Reading side-chain swaps in a minibinder against a rice dirigent protein

A proline, perched in a short loop between two strands and flanked by leucines and aspartates, marks this site on a dirigent protein from rice (Oryza). The binder is a helical miniprotein of 69 residues.

Target sequence: MARGLAVMSVLLFVLATTTKADMEGRSRPNALGNSLVPTHLHFYFHDKVTSPSPSAVRVVNPPNNTSLTFLGMVVVMDDPLTERPDPASKLVGHAQGMYVSSDQARIGFLQAMNIVLTAGSYNGSVVIVLGSNHISDIIHEMPILGGTGHFRFARGYAQARTYFLDPNGLDAIVEYNVYVFH

Starting binder sequence: MRRRLYSEEEQREVIREVFRERLRKALADGDSGFDPLQVIRLWAYVAFAGPDAEDRALLQRYLAQRASR

Backbone model:
């Protein structure tokens, strides 16, 4: 259900793109580079917290040990991004950054990360995500605030959905659909 | 895309069972057994599945035990 709603939202934005604003002689390729149709990036984010080789490491403990939301906890990550949910599938990039427990009422993170692409047409480019991620939501939407390389001056949004939580090691696989206007 | 091993409901129930088992073991042994990140992951998934009063009480006992160190 939530996936269908996200698709409909993208379709509505595309259909609304015959805009009045672009009639005024903006003929430069960079202006058209922020196109009416977003670039769609799709990958699986692997947040490995178990030994011996975690990709995500808690670096600050919550100052109030009795907080049910763990406010103030900081995790630093360098998480591989793969084409399919299988961790042995093709590596397409890395998510490098942190998530910080920042909500007093529920479990929620300020997530700040560079999505560094290492394969495909955008190899070497970066997409910058900074947003709120409430892990109990089915779909977690976070804005794209910029990028480098092919994604310079980019805007857009990322939608994250937990694909699998390993009950033994508590490692997470998160499906990302990222829509970049650049 | 579909989950291959379990339905969403089955997966939620497995995580709830793991949550209760691991927290009860930590309480019984006097060693938390989990760092906060692992506890947060289990609790967030249980919150997605709809925690009952027993789940909340179990988490609160665990957190109180850690704070007493």
């Amino acid at each position: 259900m939530a996936r269908g709603l996200a698709v409909m939202s993208v379709l509505l934005f595309v259909l609304a793109t015959t805009t009045k604003a672009d009639m005024e002689g903006r003929s430069r390729p960079n202006a058209l580079g922020n196109s009416l149709v977003p670039t769609h990036l799709h990958f699986y984010f692997h947040d490995k917290v178990t030994s011996p080789s975690p990709s995500a490491v808690r670096v600050v403990n919550p100052p109030n040990n009795t907080s049910l939301t763990f406010l103030g906890m900081v995790v630093v990550m360098d998480d591989p991004l793969t084409e399919r949910p299988d961790p042995a599938s093709k590596l397409v990039g890395h998510a490098q950054g942190m998530y910080v427990s920042s909500d007093q009422a529920r479990i929620g993170f300020l997530q700040a990360m560079n999505i560094v692409l290492t394969a495909g047409s955008y190899n070497g480019s970066v997409v910058i995500v900074l947003g709120s991620n409430h892990i109990s939501d089915i779909i977690h939407e976070m804005p794209i605030l910029g990028g480098t390389g092919h994604f310079r001056f980019a805007r857009g949004y990322a939608q994250a959905r937990t694909y699998f939580l390993d009950p033994n090691g508590l490692d997470a696989i998160v499906e990302y659909n990222v829509y970049v206007f650049h | 895309m579909r989950r291959r091993l379990y339905s969403e409901e089955e997966q939620r129930e497995v995580i709830r069972e793991v949550f209760r088992e691991r927290l009860r073991k930590a309480l019984a042994d006097g060693d938390s057994g989990f760092d906060p990140l692992q506890v947060i992951r289990l609790w967030a998934y249980v919150a997605f599945a709809g925690p009952d009063a027993e789940d909340r009480a179990l988490l609160q006992r665990y957190l109180a035990q850690r704070a007493s160190r």

All structures and binding effects described here are computed by a predictive model, and none is measured at the bench. Each round alters the reference, meaning the best design so far, and is compared with it. Swaps are always in the binder.

Round 1. What does Q11N, in helix 1, do to the starting design?

Prediction: The swap is predicted to be neutral. Neither the longer nor the shorter amide gives a reliable placement on the target, and the starting design remains the reference.

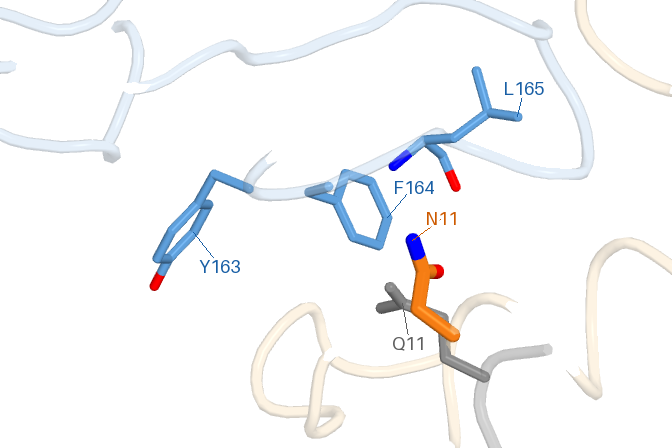
Q11N near target Y163, F164 and L165, with the old side chain gray, the new one orange and target residues blue. The close-ups each come from a single predicted structure, whose polar contacts are dashed; the description keeps to bonds found in a majority of the models.

Round 2. How does A44M, in helix 2, fare?

Prediction: Predicted binding is essentially unchanged. The binder's position stays too uncertain for contacts to be read, and the swap is dropped.

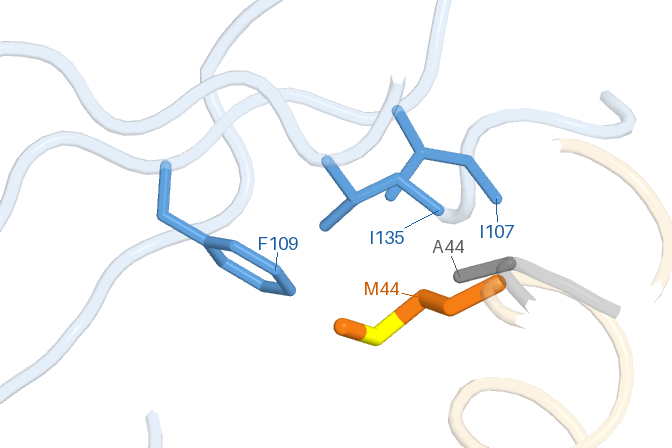
A44M near target I107, F109 and I135.

Round 3. What follows from I40F, also in helix 2?

Prediction: Predicted binding is stronger. The binder now docks in a defined way, with F40 against target F70, M73, I107 and F109. The broad aromatic ring probably helps seat it on this hydrophobic patch. I40F joins the reference.

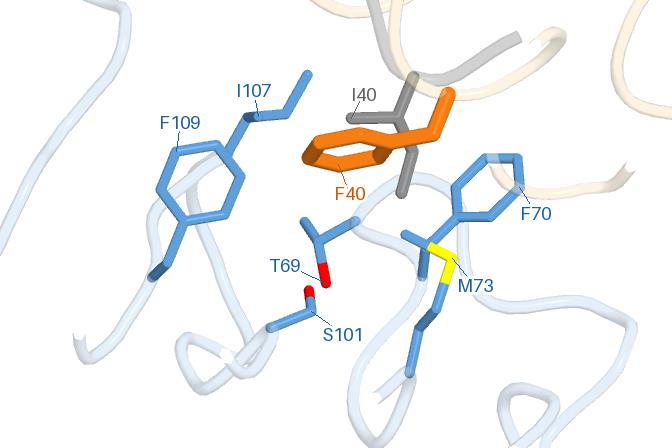
I40F among target F70, M73, I107 and F109.

Round 4. What happens when L37D puts a charge on helix 2?

Prediction: The swap is favored by the calculation. L37 rests on target V49, M73 and V75, whereas D37 forms a salt bridge with target R58, replacing the one from binder D35. This position may be better placed for the charge pair. Among other shifts, binder Q11 gains a hydrogen bond to the target L165 backbone, and binder F34 reaches target N168. L37D is carried forward.

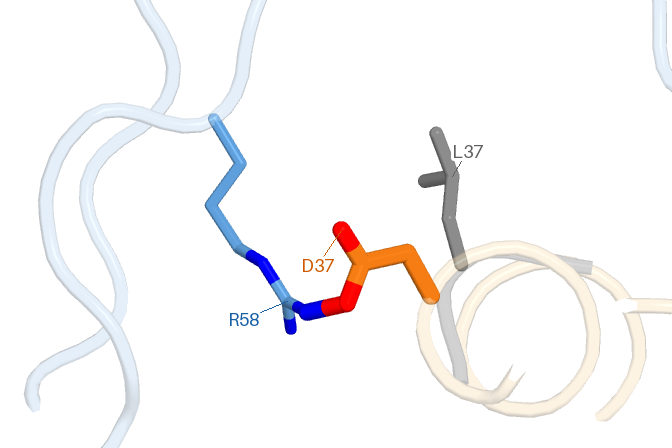
L37D beside target R58, with the old binder laid onto the new pose.

Round 5. What is the effect of P36D, next door?

Prediction: Predicted binding is reduced. P36 has no consistent partner, and D36 only grazes target R58, so the contacts offer little explanation. The reference stands.

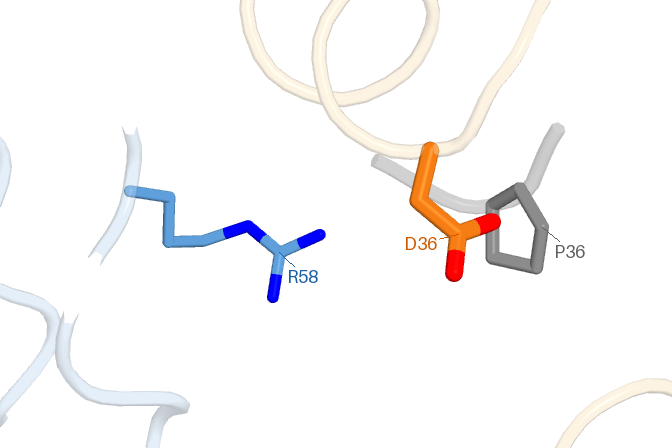
P36D near target R58.

Round 6. How does Q11N behave in the current reference?

Prediction: It is predicted to be strongly deleterious. Q11 lies against target F164 and hydrogen-bonds to the L165 backbone, but with N11 the binder has no dependable placement. The shorter side chain may reach poorly in this background, and it is set aside.

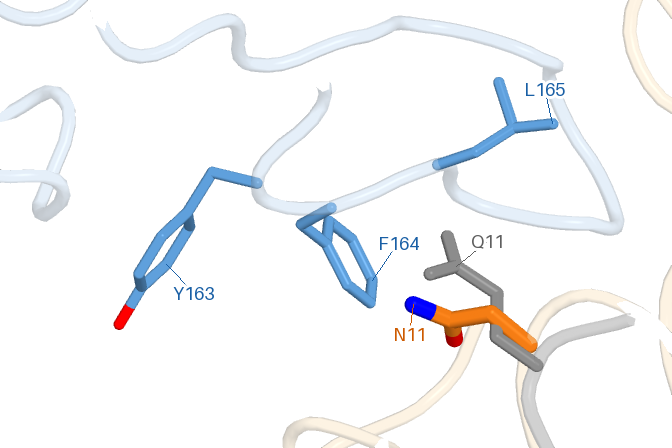
Q11N beside target Y163, F164 and L165.

Round 7. What does F34L do in the loop before helix 2?

Prediction: Predicted binding is much weaker. F34 covers target N168 and L170, while leucine finds no lasting contact, suggesting that the ring's reach matters. Binder V18 and L42 also leave target P167, despite gains elsewhere. F34 stays.

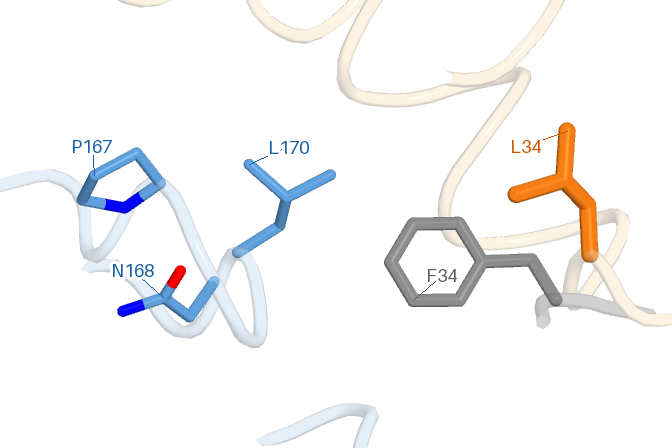
F34L near target P167, N168 and L170.

Round 8. How does the combination F34L/W43R/Y45M compare?

Prediction: It underperforms in silico. The binder shifts, and L34 again lacks a steady partner. In helix 2, R43 keeps touching target F70 but trades tryptophan's hydrogen bond to the L68 backbone for bonds to the N64, N65 and S67 backbones. Y45 spans target L165, D166, P167 and L170 and bonds to the L170 and D171 backbones, whereas M45 merely touches L170. The blame cannot be divided among the swaps, and none is kept.

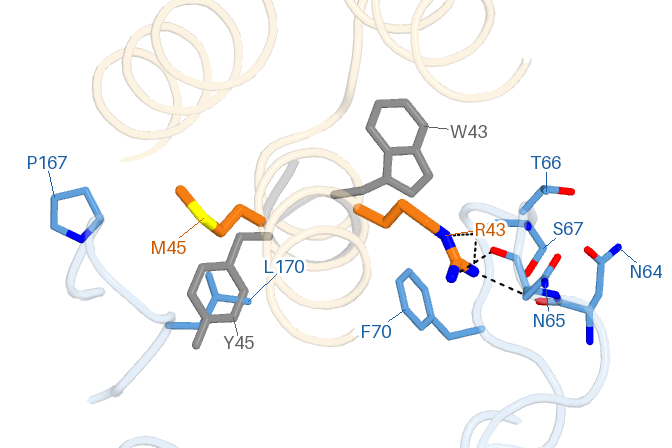
W43R and Y45M with target N64, N65, S67, F70 and L170, the old binder laid onto the new pose.

Round 9. What about D37F/W43M/Y45M?

Prediction: The set is strongly disfavored by the calculation. F37 meets target V49, M73 and V75 but cannot form the R58 salt bridge. M43 lies on target L68, F70 and I107, and M45 on L165, P167 and L170, both without their predecessors' backbone hydrogen bonds. Losing these polar links together plausibly outweighs the added hydrophobic contact. The reference is retained.

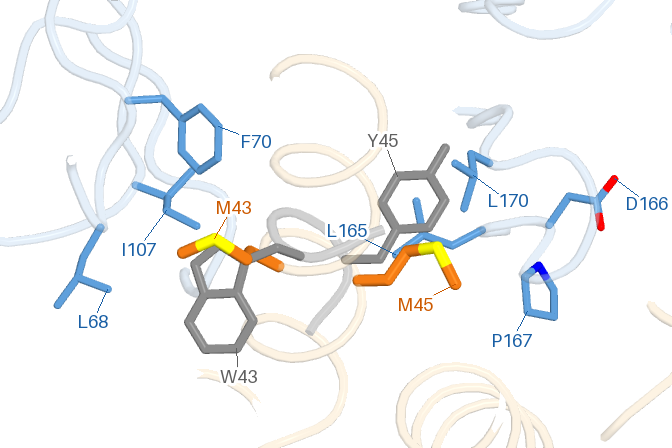
W43M and Y45M with target L68, F70, I107, L165, P167 and L170.

Round 10. What does A44M do now that the binder is docked?

Prediction: Predicted binding is sharply reduced. A44 just brushes target F70, I107 and I135. Methionine extends to target F109, while binder F34 loses its contacts and D37 no longer rests on target R58. The extra bulk may wedge the surfaces apart, and alanine stays.

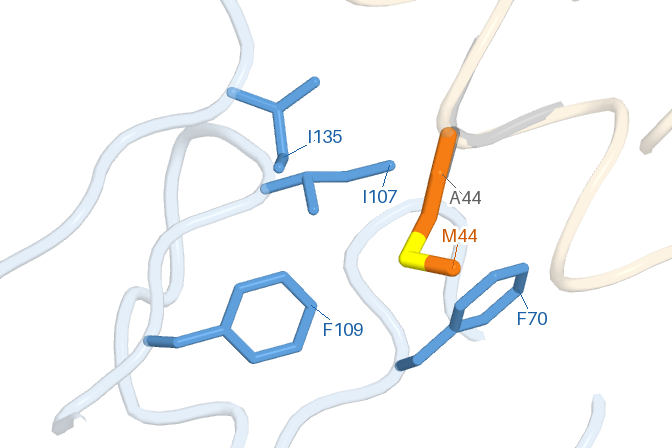
A44M among target F70, I107, F109 and I135.

Round 11. How does R3N, in the N-terminal loop, fare?

Prediction: It is predicted to be deleterious. R3 leans on target P87, whereas N3 only skims target Y163. Binder F34 also slips off target N168 and L170, so the cost may be partly indirect. The swap is discarded.

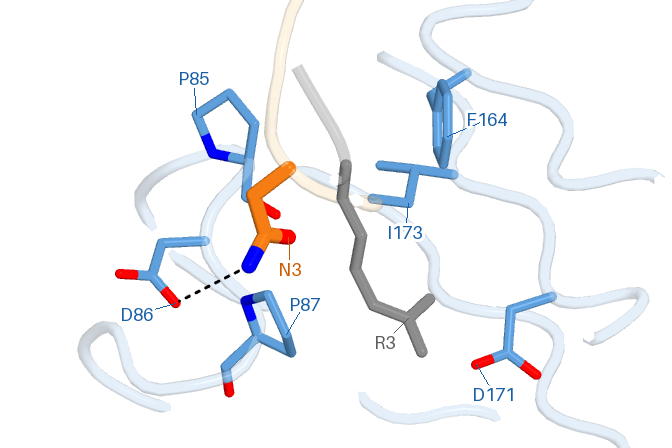
R3N near target P85, D86, P87 and F164.

Round 12. What results from Q11N/P36D/F48W?

Prediction: Predicted binding is greatly improved. In helix 2, W48 keeps phenylalanine's contacts with target T162 and L165 and adds I135. N11 preserves glutamine's contact with target F164 and its L165 backbone bond, binder Y6 also reaches F164, and D36, like proline, has no regular partner.

The larger ring may fill its hydrophobic site better. However, F48W is never tried alone, and its companions each underperform in silico in rounds 5 and 6, so the credit belongs to the set. All three enter the reference.

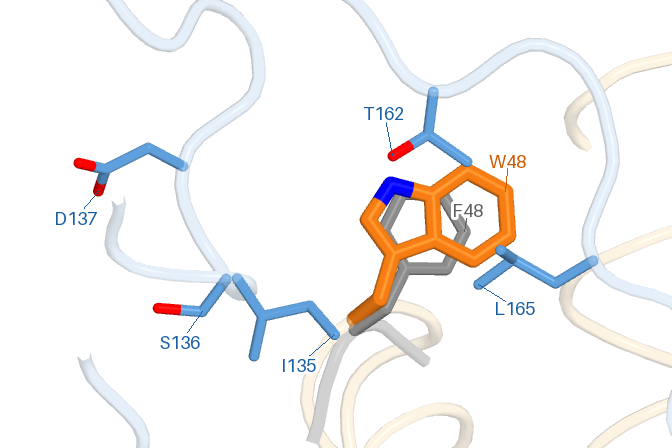
F48W near target I135, T162 and L165.

Round 13. What does an aromatic ring do at position 3, as R3F?

Prediction: The design underperforms in silico by a wide margin. R3 has no settled contact in this reference, while F3 nestles among target P85, D86, P87, F164 and I173. Yet binder N11, V18 and Q38 come away from target F164, P167 and L170, respectively. The new foothold may pull the binder out of register, and it is not adopted.

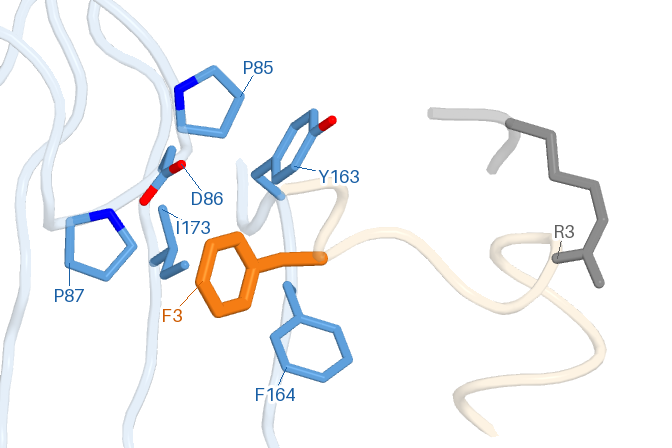
R3F with target P85, D86, P87, F164 and I173, the old binder laid onto the new pose.

Round 14. What follows from the neighboring charge reversal, R4E?

Prediction: Predicted binding is far weaker. R4 lies along target Y163, but glutamate holds no stable contact, and binder L63 loses target T66. Arginine's long, flat-tipped, positive side chain probably suits the aromatic ring better. R4 remains.

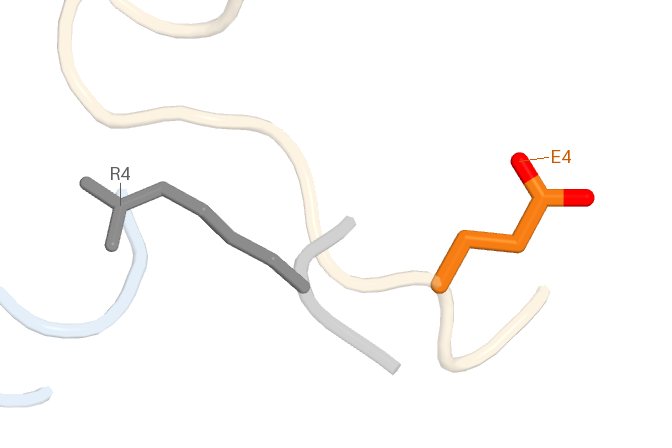
R4E with the old binder laid onto the new pose and no target residue close enough to draw.

Round 15. How does D37F fare alone?

Prediction: It is disfavored by the calculation. F37 touches target V49, R58 and V75 but gives up the salt bridge. Together with round 4, this suggests that pairing with R58 is worth more here than hydrophobic contact. D37 is kept.

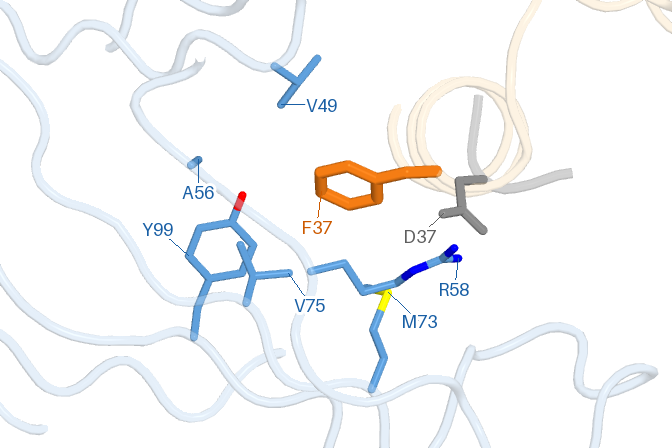
D37F among target V49, R58, M73 and V75.

Round 16. What is the effect of R3F/V39L/Y45M?

Prediction: Predicted binding is weaker. F3 reaches target D86, P87 and I173, and L39 in helix 2 reaches F70, both from previously unengaged positions. M45 stays on the target surface around L165 and L170 but lacks tyrosine's bond to the L170 backbone. Binder R41 loses its own bond there, and F34 disengages. No single cause is isolated, and the reference holds.

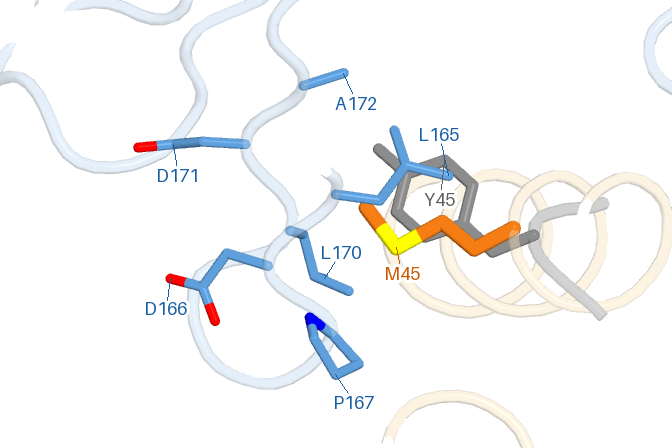
Y45M beside target L165, D166, P167 and L170.

Round 17. What does Q38E, in helix 2, do?

Prediction: The swap is predicted to be deleterious. Both side chains touch target L170, but binder F34 loses target N168 and L170. A negative charge may be unwelcome near this aspartate-flanked loop, though the direct contact does not explain the result. Q38 is retained.

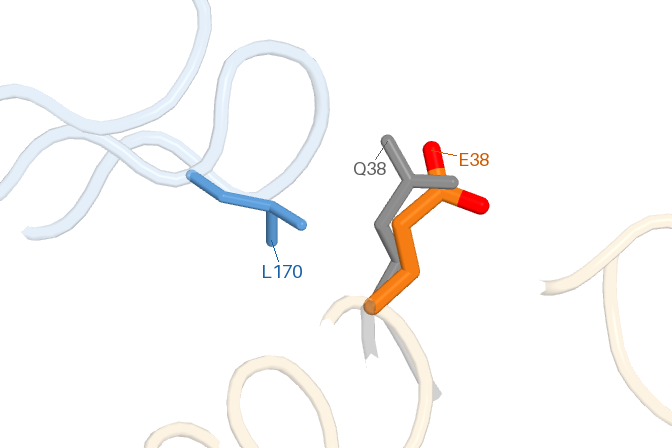
Q38E beside target L170.

The best design overall comes from round 12. It carries Q11N/P36D/L37D/I40F/F48W, has a confidently modelled interface and far outperforms the start in silico.

Final binder sequence: MRRRLYSEEENREVIREVFRERLRKALADGDSGFDDDQVFRLWAYVAWAGPDAEDRALLQRYLAQRASR

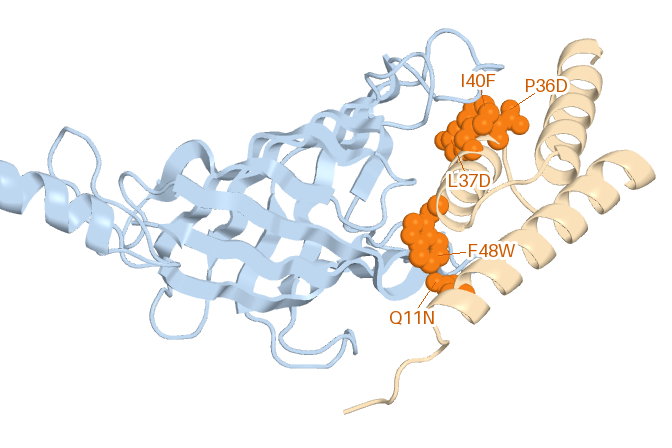
The whole final complex, with the target pale blue, the binder pale orange and side chains that differ from the start as orange spheres.

The predictions favor a binder that wraps the target stretch from Y163 to L170, centered on P167. Binder I15, V18 and L42 supply aliphatic surface around that proline, while aromatic F34 and Y45 cover its neighbors. An amide at position 11 and the tyrosine at 45 hydrogen-bond to the target backbone, and arginine at 4 meets target Y163.

Along helix 2, they favor aspartate at 37 for target R58, phenylalanine at 40 for target F70 and a small residue at 44. Tryptophan at 48 is favored in company with N11 and D36. Binder R41 pairs with target D47, and binder W43 bonds to the target L68 backbone, though neither is tested alone.

The calculations disfavor bulk at 44, a hydrophobic residue at 37, leucine at 34, glutamate at 4 or 38, asparagine or phenylalanine at 3, and combinations that strip the hydrogen bonds from position 45. Above all, they disfavor new contacts that come at the cost of the grip on the P167 loop.